# Mutating a minibinder against a Pseudomonas thioredoxin family protein

A tyrosine, set between a histidine and a leucine in a target loop, lay at the centre of the site studied here. The target was a thioredoxin family protein from Pseudomonas, possibly a single domain of it, and the binder was a 63-residue miniprotein. All structures and effects came from computation, not from experiment.

Target sequence: MSLRPVTRLDQLQALLDDCTRQRPAMVMVGSASCPPCCTMHPGVARLGSQHPQVDFHYFNVDLFEDHPQEPALTLLFQSLSLHYLPSHILLPVAGPNLVVCATSITRLIDALTEHHILRRAPFHARRPDHRLLQRHRPRPRRQLQVRRLRRVGDRAQGR

Starting binder sequence: QVDLSQVDAKEPTLFMRAGDSPEEYKKVLKEFKKKIKELEKQGFEVYAITEGKGWLFAHIRRV

The predicted pose of the binder on its target:
Amino acid sequence: MSLRPVTRLDQLQALLDDCTRQRPAMVMVGSASCPPCCTMHPGVARLGSQHPQVDFHYFNVDLFEDHPQEPALTLLFQSLSLHYLPSHILLPVAGPNLVVCATSITRLIDALTEHHILRRAPFHARRPDHRLLQRHRPRPRRQLQVRRLRRVGDRAQGR
Amino acid sequence: QVDLSQVDAKEPTLFMRAGDSPEEYKKVLKEFKKKIKELEKQGFEVYAITEGKGWLFAHIRRV
């Protein structure tokens, strides 16, 4: 099973509080009433199968409909600033836990790699099956996003 | 915050607990509308609001 279900709040809390994990992990938080969650779920399951060194989990908020622990779950989500679905709780071996809202597998893979959940692929691997990838690196300019020009609260961009 | 909406999250779903009492539900709706206004300032549009399974959902898209 490529995505392990987390069905109880104490299970989720134990994953978040684990300071001794030896394997990186991730918890996808979603709902059947969330269209991007449903669209993304098979891709995340595929990531779990492709990366057996990482523990991938799924937490379905629907299980807490009319549940006595729904208020406690809400407080936990507030403490995590988790307000959007799908959200992915990143659980690295070292460093803080993080929450990322991503609706595409490509964006999720980038976040998992940046936060040391997935290993960076070696560009010069000698496996014959990967020669095609070496020709077009996946745009090494992804960090340009943070280049804030000079950051001067310039023009209101969202008008 | 822009990172909450992320440039790659084109159609996220905002969700909040619906609450069990009419008083709490009114408070949740007030906070929900405030979040929606903030998202609209950041270039998102709410195209549907649904309620089910004890949650309020706002389905959002980048405009």

The tyrosine was target Y84. In the starting model, the binder's first strand ran alongside it, with binder T13 and F15 making backbone hydrogen bonds to target L85 and H83, respectively. Each trial mutated the running best, initially the starting binder, and was compared with it.

## 1. A9->L and F57->K

With A9->L and F57->K, the binder was predicted to form its complex less readily. Binder A9, in a loop, had grazed target C101 and T103, while F57, on the third strand, had rested against target S33. The variant could not be placed reliably. Added bulk at position 9 or a charge replacing the ring at 57 may have been responsible. Neither mutation was kept.

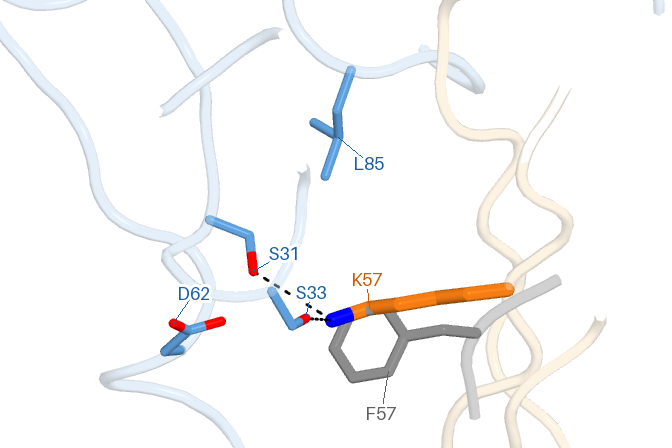
F57->K near target S31, S33, D62 and L85, with the old side chain gray, the new one orange and target residues blue. In every panel, a dashed line is a polar contact in that particular model; the text counts only contacts that most of the models share.

## 2. Q6->H and L39->F

When the binder carried Q6->H and L39->F, its predicted affinity fell. Binder loop residue Q6 had only brushed target R107, whereas L39, in the helix, had leaned on target Y84. No dependable complex emerged. A rigid phenyl ring might fit beside the tyrosine less well than leucine, but this pair could not separate the two effects, and it was dropped.

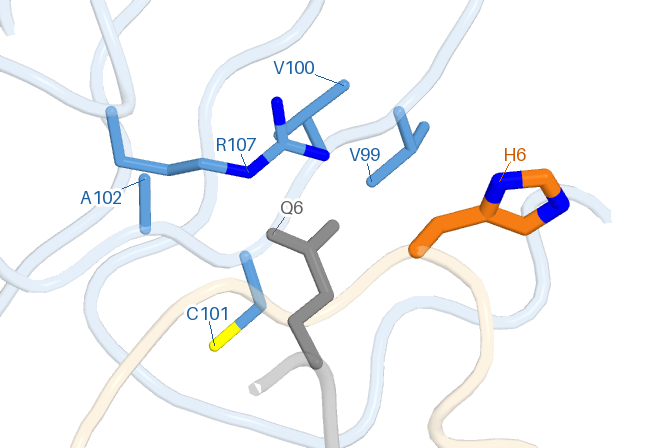
Q6->H, laid onto the earlier pose, near target V99, C101 and R107.

## 3. F15->N and R17->A

The variant with F15->N and R17->A showed a computed loss in affinity. On the binder's first strand, F15 had nestled among target F77, L82, H83, Y84 and L85, and R17 had lain against target E70 and T74. The new binding mode was uncertain. A small polar asparagine would cover that largely hydrophobic patch poorly, although the shortening of R17 may also have mattered. Both mutations were discarded.

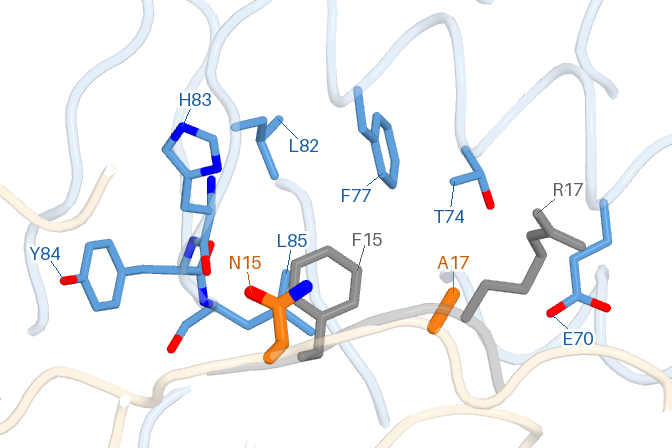
F15->N and R17->A with target E70, T74, F77 and L82 to L85.

## 4. R17->S and F57->L

After R17->S and F57->L, modelled binding moved downward relative to the running best. Both mutations shrank binder side chains, one beside target E70 and T74 and the other beside target S33. Lost surface coverage was a plausible cause, but the variant had no trustworthy placement to confirm it. The starting binder was retained.

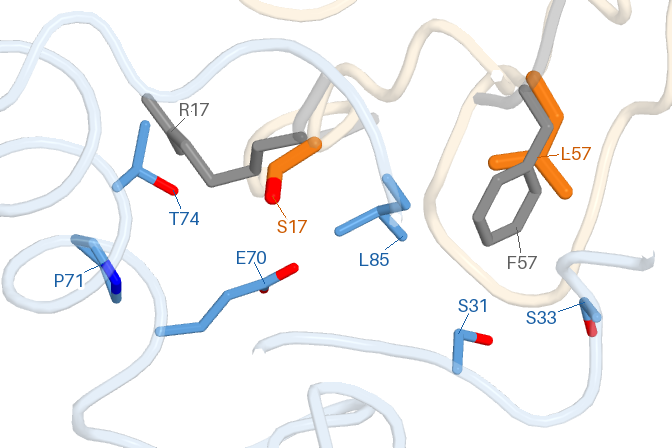
R17->S and F57->L, laid onto the earlier pose, near target S33, E70, T74 and L85.

## 5. Q6->N

The model estimated that Q6->N left binding about unchanged. The mutation kept the amide of this binder loop residue but shortened its reach. Glutamine had made only glancing contact with target R107, and the asparagine variant's position was too uncertain to interpret. It was not adopted here.

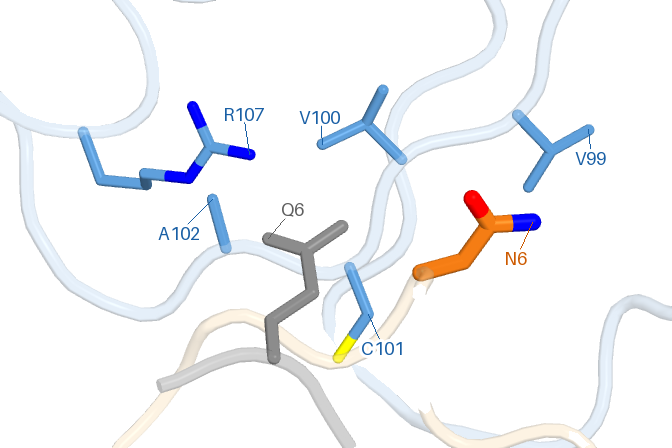
Q6->N, laid onto the earlier pose, near target V99, C101 and R107.

## 6. L39->I

With L39->I on the binder, predicted affinity roughly matched the running best. Isoleucine, which branches closer to the helix backbone, only skimmed target Y84, where leucine had sat firmly. Binder L4 and I60 came into contact with that tyrosine, perhaps compensating. Leucine was retained.

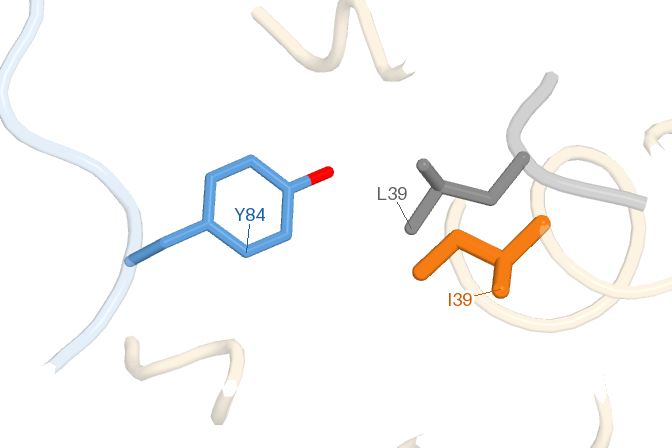
L39->I beside target Y84.

## 7. F57->Y

After F57->Y, the complex was expected to form about as readily as before. Tyrosine preserved the binder ring that had rested against target S33 and added a hydroxyl. The outcome was consistent with tolerance of an aromatic residue here, though the new contacts could not be established. The mutation was not kept.

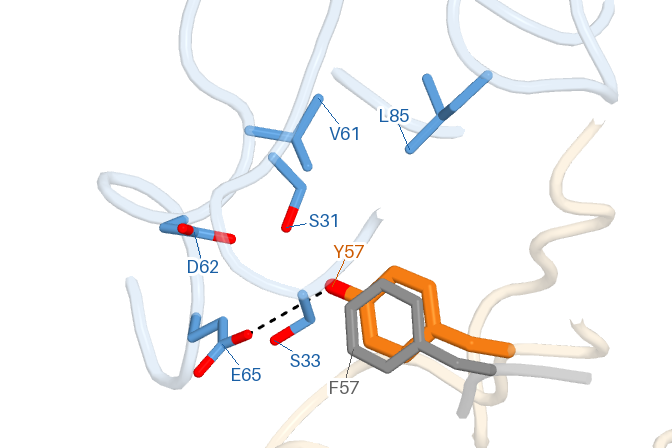
F57->Y near target S31, S33, V61 and L85.

## 8. Q6->H

When the binder carried Q6->H alone, its computed affinity held steady. The binder repositioned, and histidine found no lasting partner in place of the faint contact with target R107. This suggested that the loss in trial 2 came from L39->F or from the combination. The running best was unchanged.

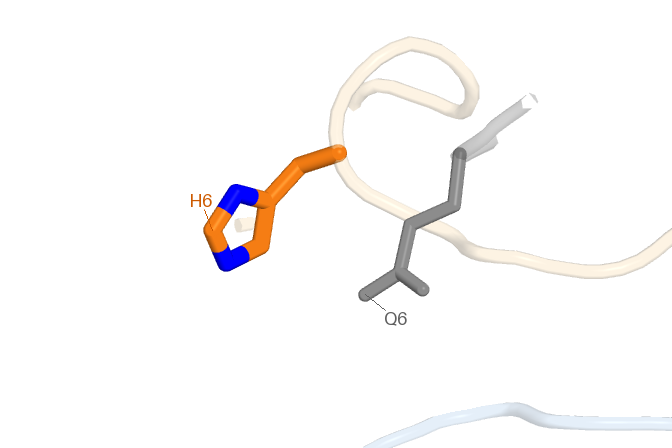
Q6->H, with the old binder laid onto the new pose and no target residue close enough to draw.

## 9. L14->F

The L14->F variant showed a predicted gain in affinity. On the binder's first strand, phenylalanine touched the same target residues as leucine had, H83 and Y84, while the binder settled somewhat differently. Its broad, flat face probably suited those two aromatic side chains better. This variant became the running best.

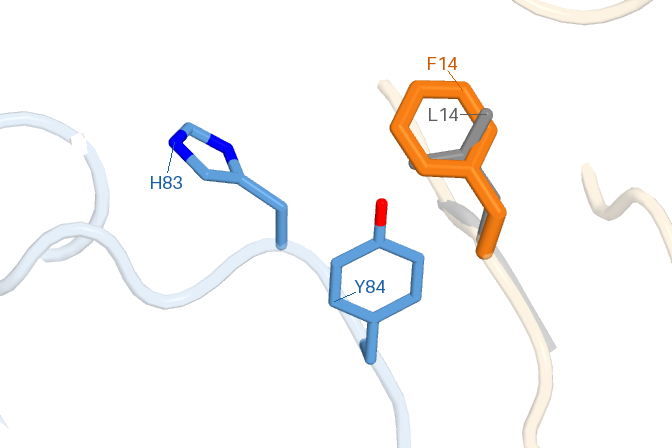
L14->F beside target H83 and Y84.

## 10. V46->A

After V46->A, modelled binding moved neither clearly up nor down. This position on the binder's second strand made no persistent target contact with either side chain. The binder's placement changed, but trimming the valine had no evident cost or benefit. Only L14->F was carried forward.

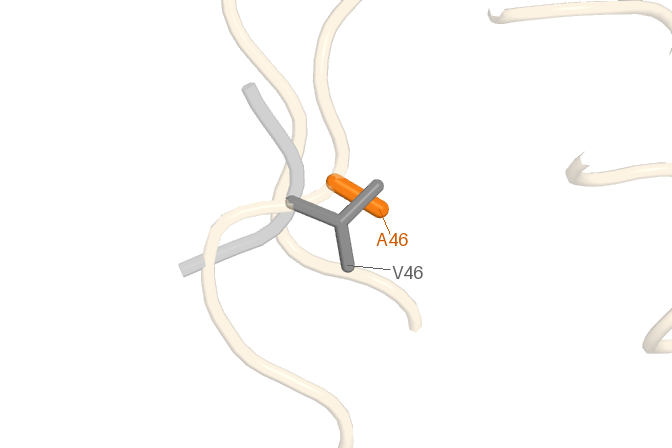
V46->A, with no target residue close enough to draw.

## 11. E11->I

The model estimated that E11->I diminished binding. Binder E11, early in the first strand, had lightly touched target P36 and T103, and the variant could not be positioned with confidence. Such slight contacts did not explain the loss, though this position may prefer a long polar side chain to a branched hydrophobic one. Glutamate was retained.

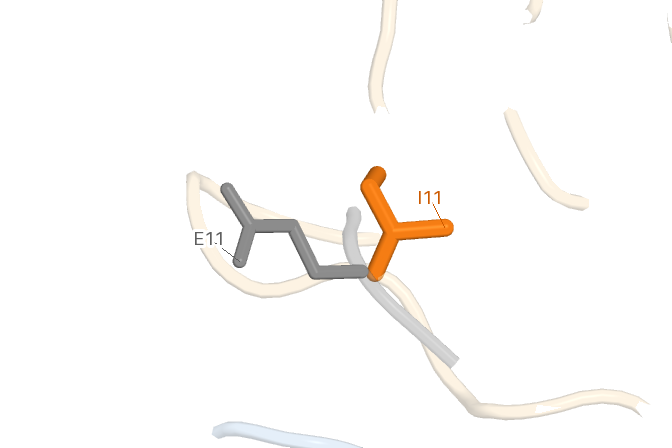
E11->I, with no target residue close enough to draw.

## 12. E11->D and F14->Q

With E11->D and F14->Q on the binder, predicted affinity decreased sharply, and no reliable complex was obtained. Aspartate kept the charge near target P36 and T103 but shortened the side chain. Glutamine removed the ring that had lain against target H83 and Y84. Trial 9 made the lost ring a likely contributor, but position 11 had also proved sensitive. Both mutations were rejected.

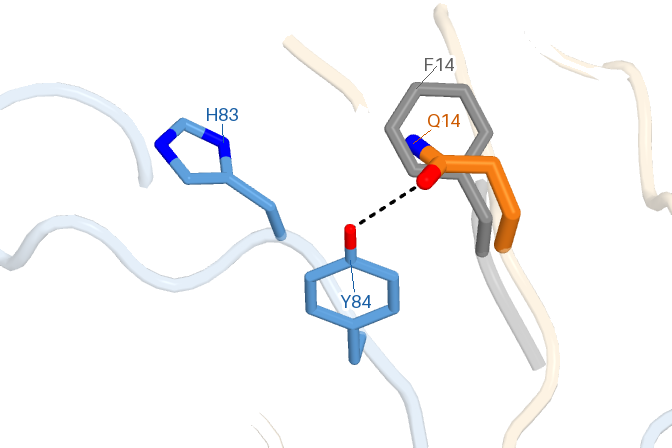
F14->Q beside target H83 and Y84.

## 13. R17->M

After R17->M, the complex was predicted to form about as readily as that of the running best. Binder R17 had contacted target T74 and formed a salt bridge with target E70. Methionine, in an adjusted binding mode, kept only the contact with E70. The salt bridge therefore seemed dispensable, at least when a long side chain remained. Arginine stayed.

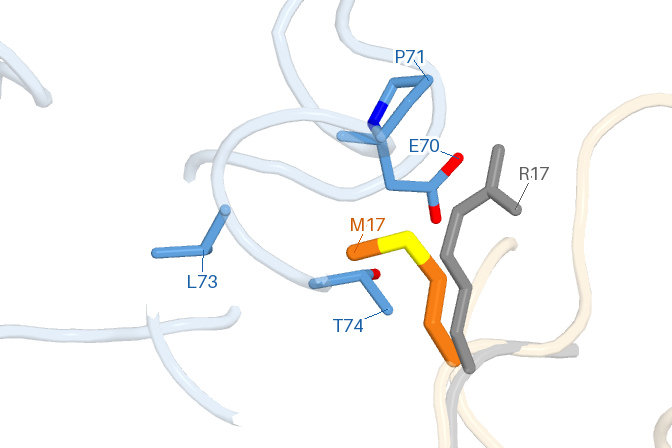
R17->M near target E70, P71, L73 and T74.

## 14. Q6->N

When the L14->F binder also carried Q6->N, its predicted affinity rose greatly. Binder Q6 had been grazing target Q143 and L144. In the rearranged complex, N6 hydrogen-bonded to the backbone of target S81, lay against target V99 and paired its own backbone with that of target C101. Binder D3 also gained a backbone hydrogen bond to target Y84.

The shorter amide apparently helped anchor the binder's N-terminal loop. Because the same mutation had been neutral in trial 5, its benefit seemed to depend on F14. This variant became the running best.

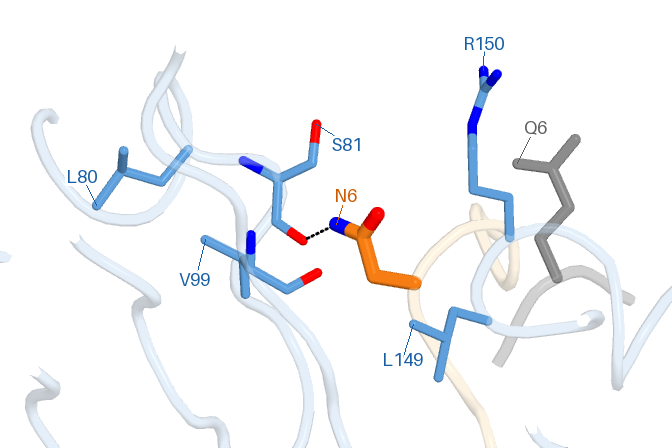
Q6->N, with the old binder laid onto the new pose, near target L80, S81 and V99.

## 15. K53->A

The K53->A variant showed essentially no change in computed affinity. Binder loop residue K53 had touched target D62 and E65, forming a salt bridge with the latter. After some repositioning, alanine still touched both but could not pair charges. The salt bridge probably contributed little, as is common where water competes for charged groups. Lysine was retained.

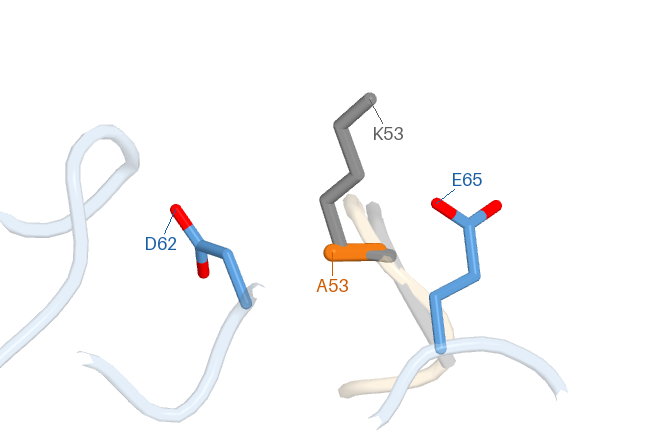
K53->A beside target D62 and E65.

## 16. K10->Y

After K10->Y, modelled binding moved steeply downward. Lysine, in the loop before the binder's first strand, had only brushed target T103, whereas tyrosine made a backbone hydrogen bond to it. However, the binder shifted, losing the hydrogen bond from its D3 to target Y84 and the contact of its K53 with target D62. The bulky ring may have disturbed the N-terminal loop at a cost exceeding the local gain. The mutation was discarded.

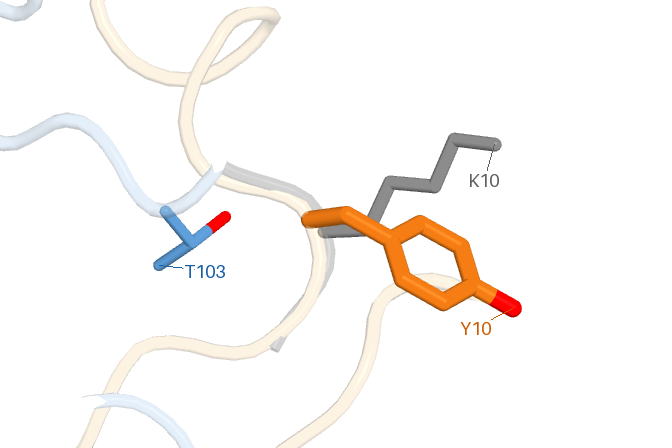
K10->Y, with the old binder laid onto the new pose, beside target T103.

## 17. T13->E and W55->F

The model estimated that T13->E and W55->F together greatly diminished binding, and it gave no dependable placement. Binder T13 had paired its backbone with target L85. Binder W55, on the third strand, had covered target V61, L73 and F77 and hydrogen-bonded to the V61 backbone. Phenylalanine is smaller and lacks tryptophan's ring NH donor, while glutamate brought a charge to the paired strand. Either could have caused the loss, and neither was kept.

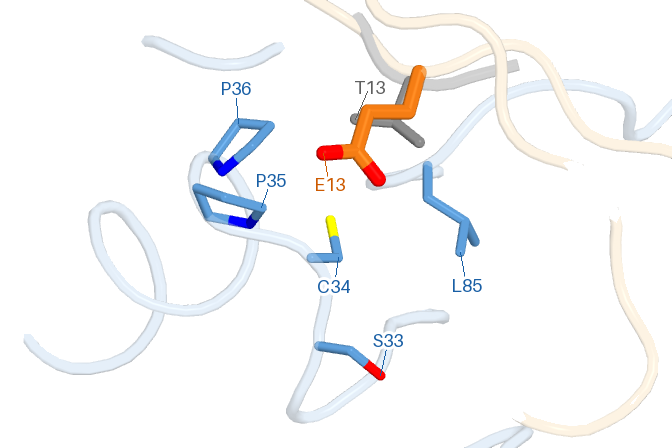
T13->E near target S33, C34, P35, P36 and L85.

## 18. P12->M and A48->G

With P12->M and A48->G on the binder, predicted affinity increased. On the first strand, M12 kept proline's contact with target Y84 and also reached target C101. As the binder resettled, its D3 met target H83, and its E11 lay against target P36 and made a backbone hydrogen bond to target T103. Binder K53 lost contact with target D62.

Position 48, on the second strand, had no lasting target contact before or after. The longer, flexible methionine was thus the likelier source of the gain, although an indirect effect of glycine could not be excluded. Both mutations entered the running best.

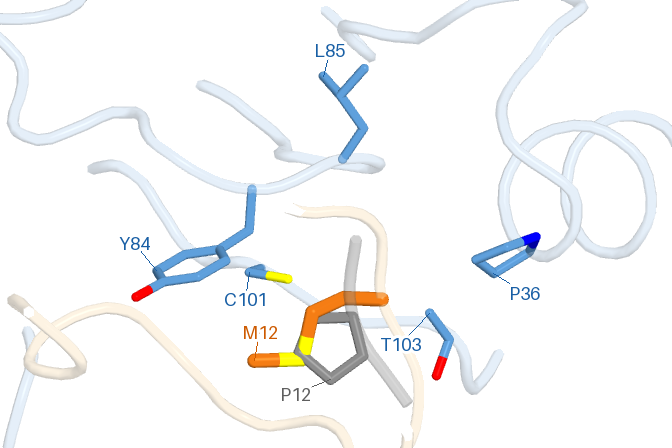
P12->M near target P36, Y84, L85, C101 and T103.

## 19. T13->S

After T13->S, the complex was expected to form about as readily as before. Serine preserved both the binder's contact with target C34 and its backbone pairing with target L85. Threonine's methyl group therefore appeared unnecessary for either. The running best was unchanged.

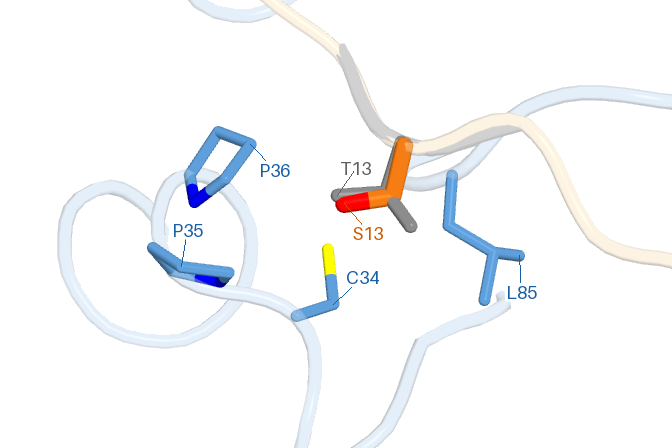
T13->S near target C34, P35, P36 and L85.

## The best design and what the predictions favored

The best design carried Q6->N, P12->M, L14->F and A48->G. It was predicted to bind far better than the starting binder, and its interface was modelled with confidence.

Final binder sequence: QVDLSNVDAKEMTFFMRAGDSPEEYKKVLKEFKKKIKELEKQGFEVYGITEGKGWLFAHIRRV

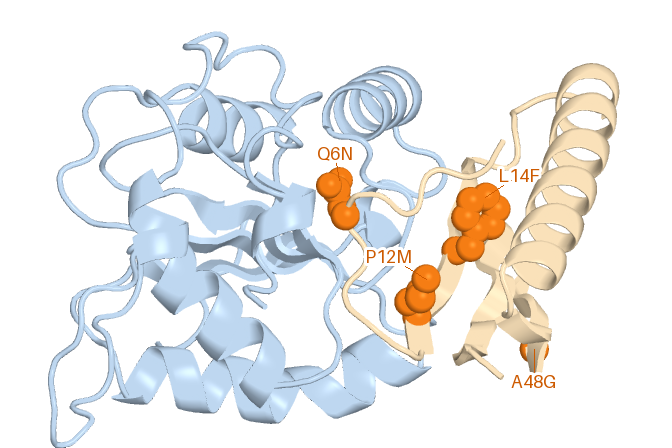
The final complex, with the target pale blue, the binder pale orange and side chains that differ from the start as orange spheres.

The predictions favored a binder strand paired through positions 13 and 15 with the backbone of target L85 and H83, with hydrophobic side chains gathered around target Y84. Phenylalanine was preferred at 14. Methionine at 12, reaching target C101, was favored in combination with glycine at 48. A small hydroxyl side chain suited 13, and an aliphatic one suited 39. Alongside F14, asparagine at 6 gave the largest predicted gain, tying the N-terminal loop to target S81, V99 and C101.

Binder F15 covered the patch around target F77 and L82, W55 covered target V61 and L73, and F57 lay against target S31, S33 and L85. Large aromatic residues appeared the safest choice at these positions, although the evidence against replacing them came only from paired mutations. The salt bridges from positions 17 and 53 mattered little, while that from binder D8 to target R107 went untested.

The predictions argued most directly against tyrosine at 10 and isoleucine at 11. With less certainty, they also disfavored polar residues at 14 or 15, a charge at 13, phenylalanine at 39 and very short side chains at 17.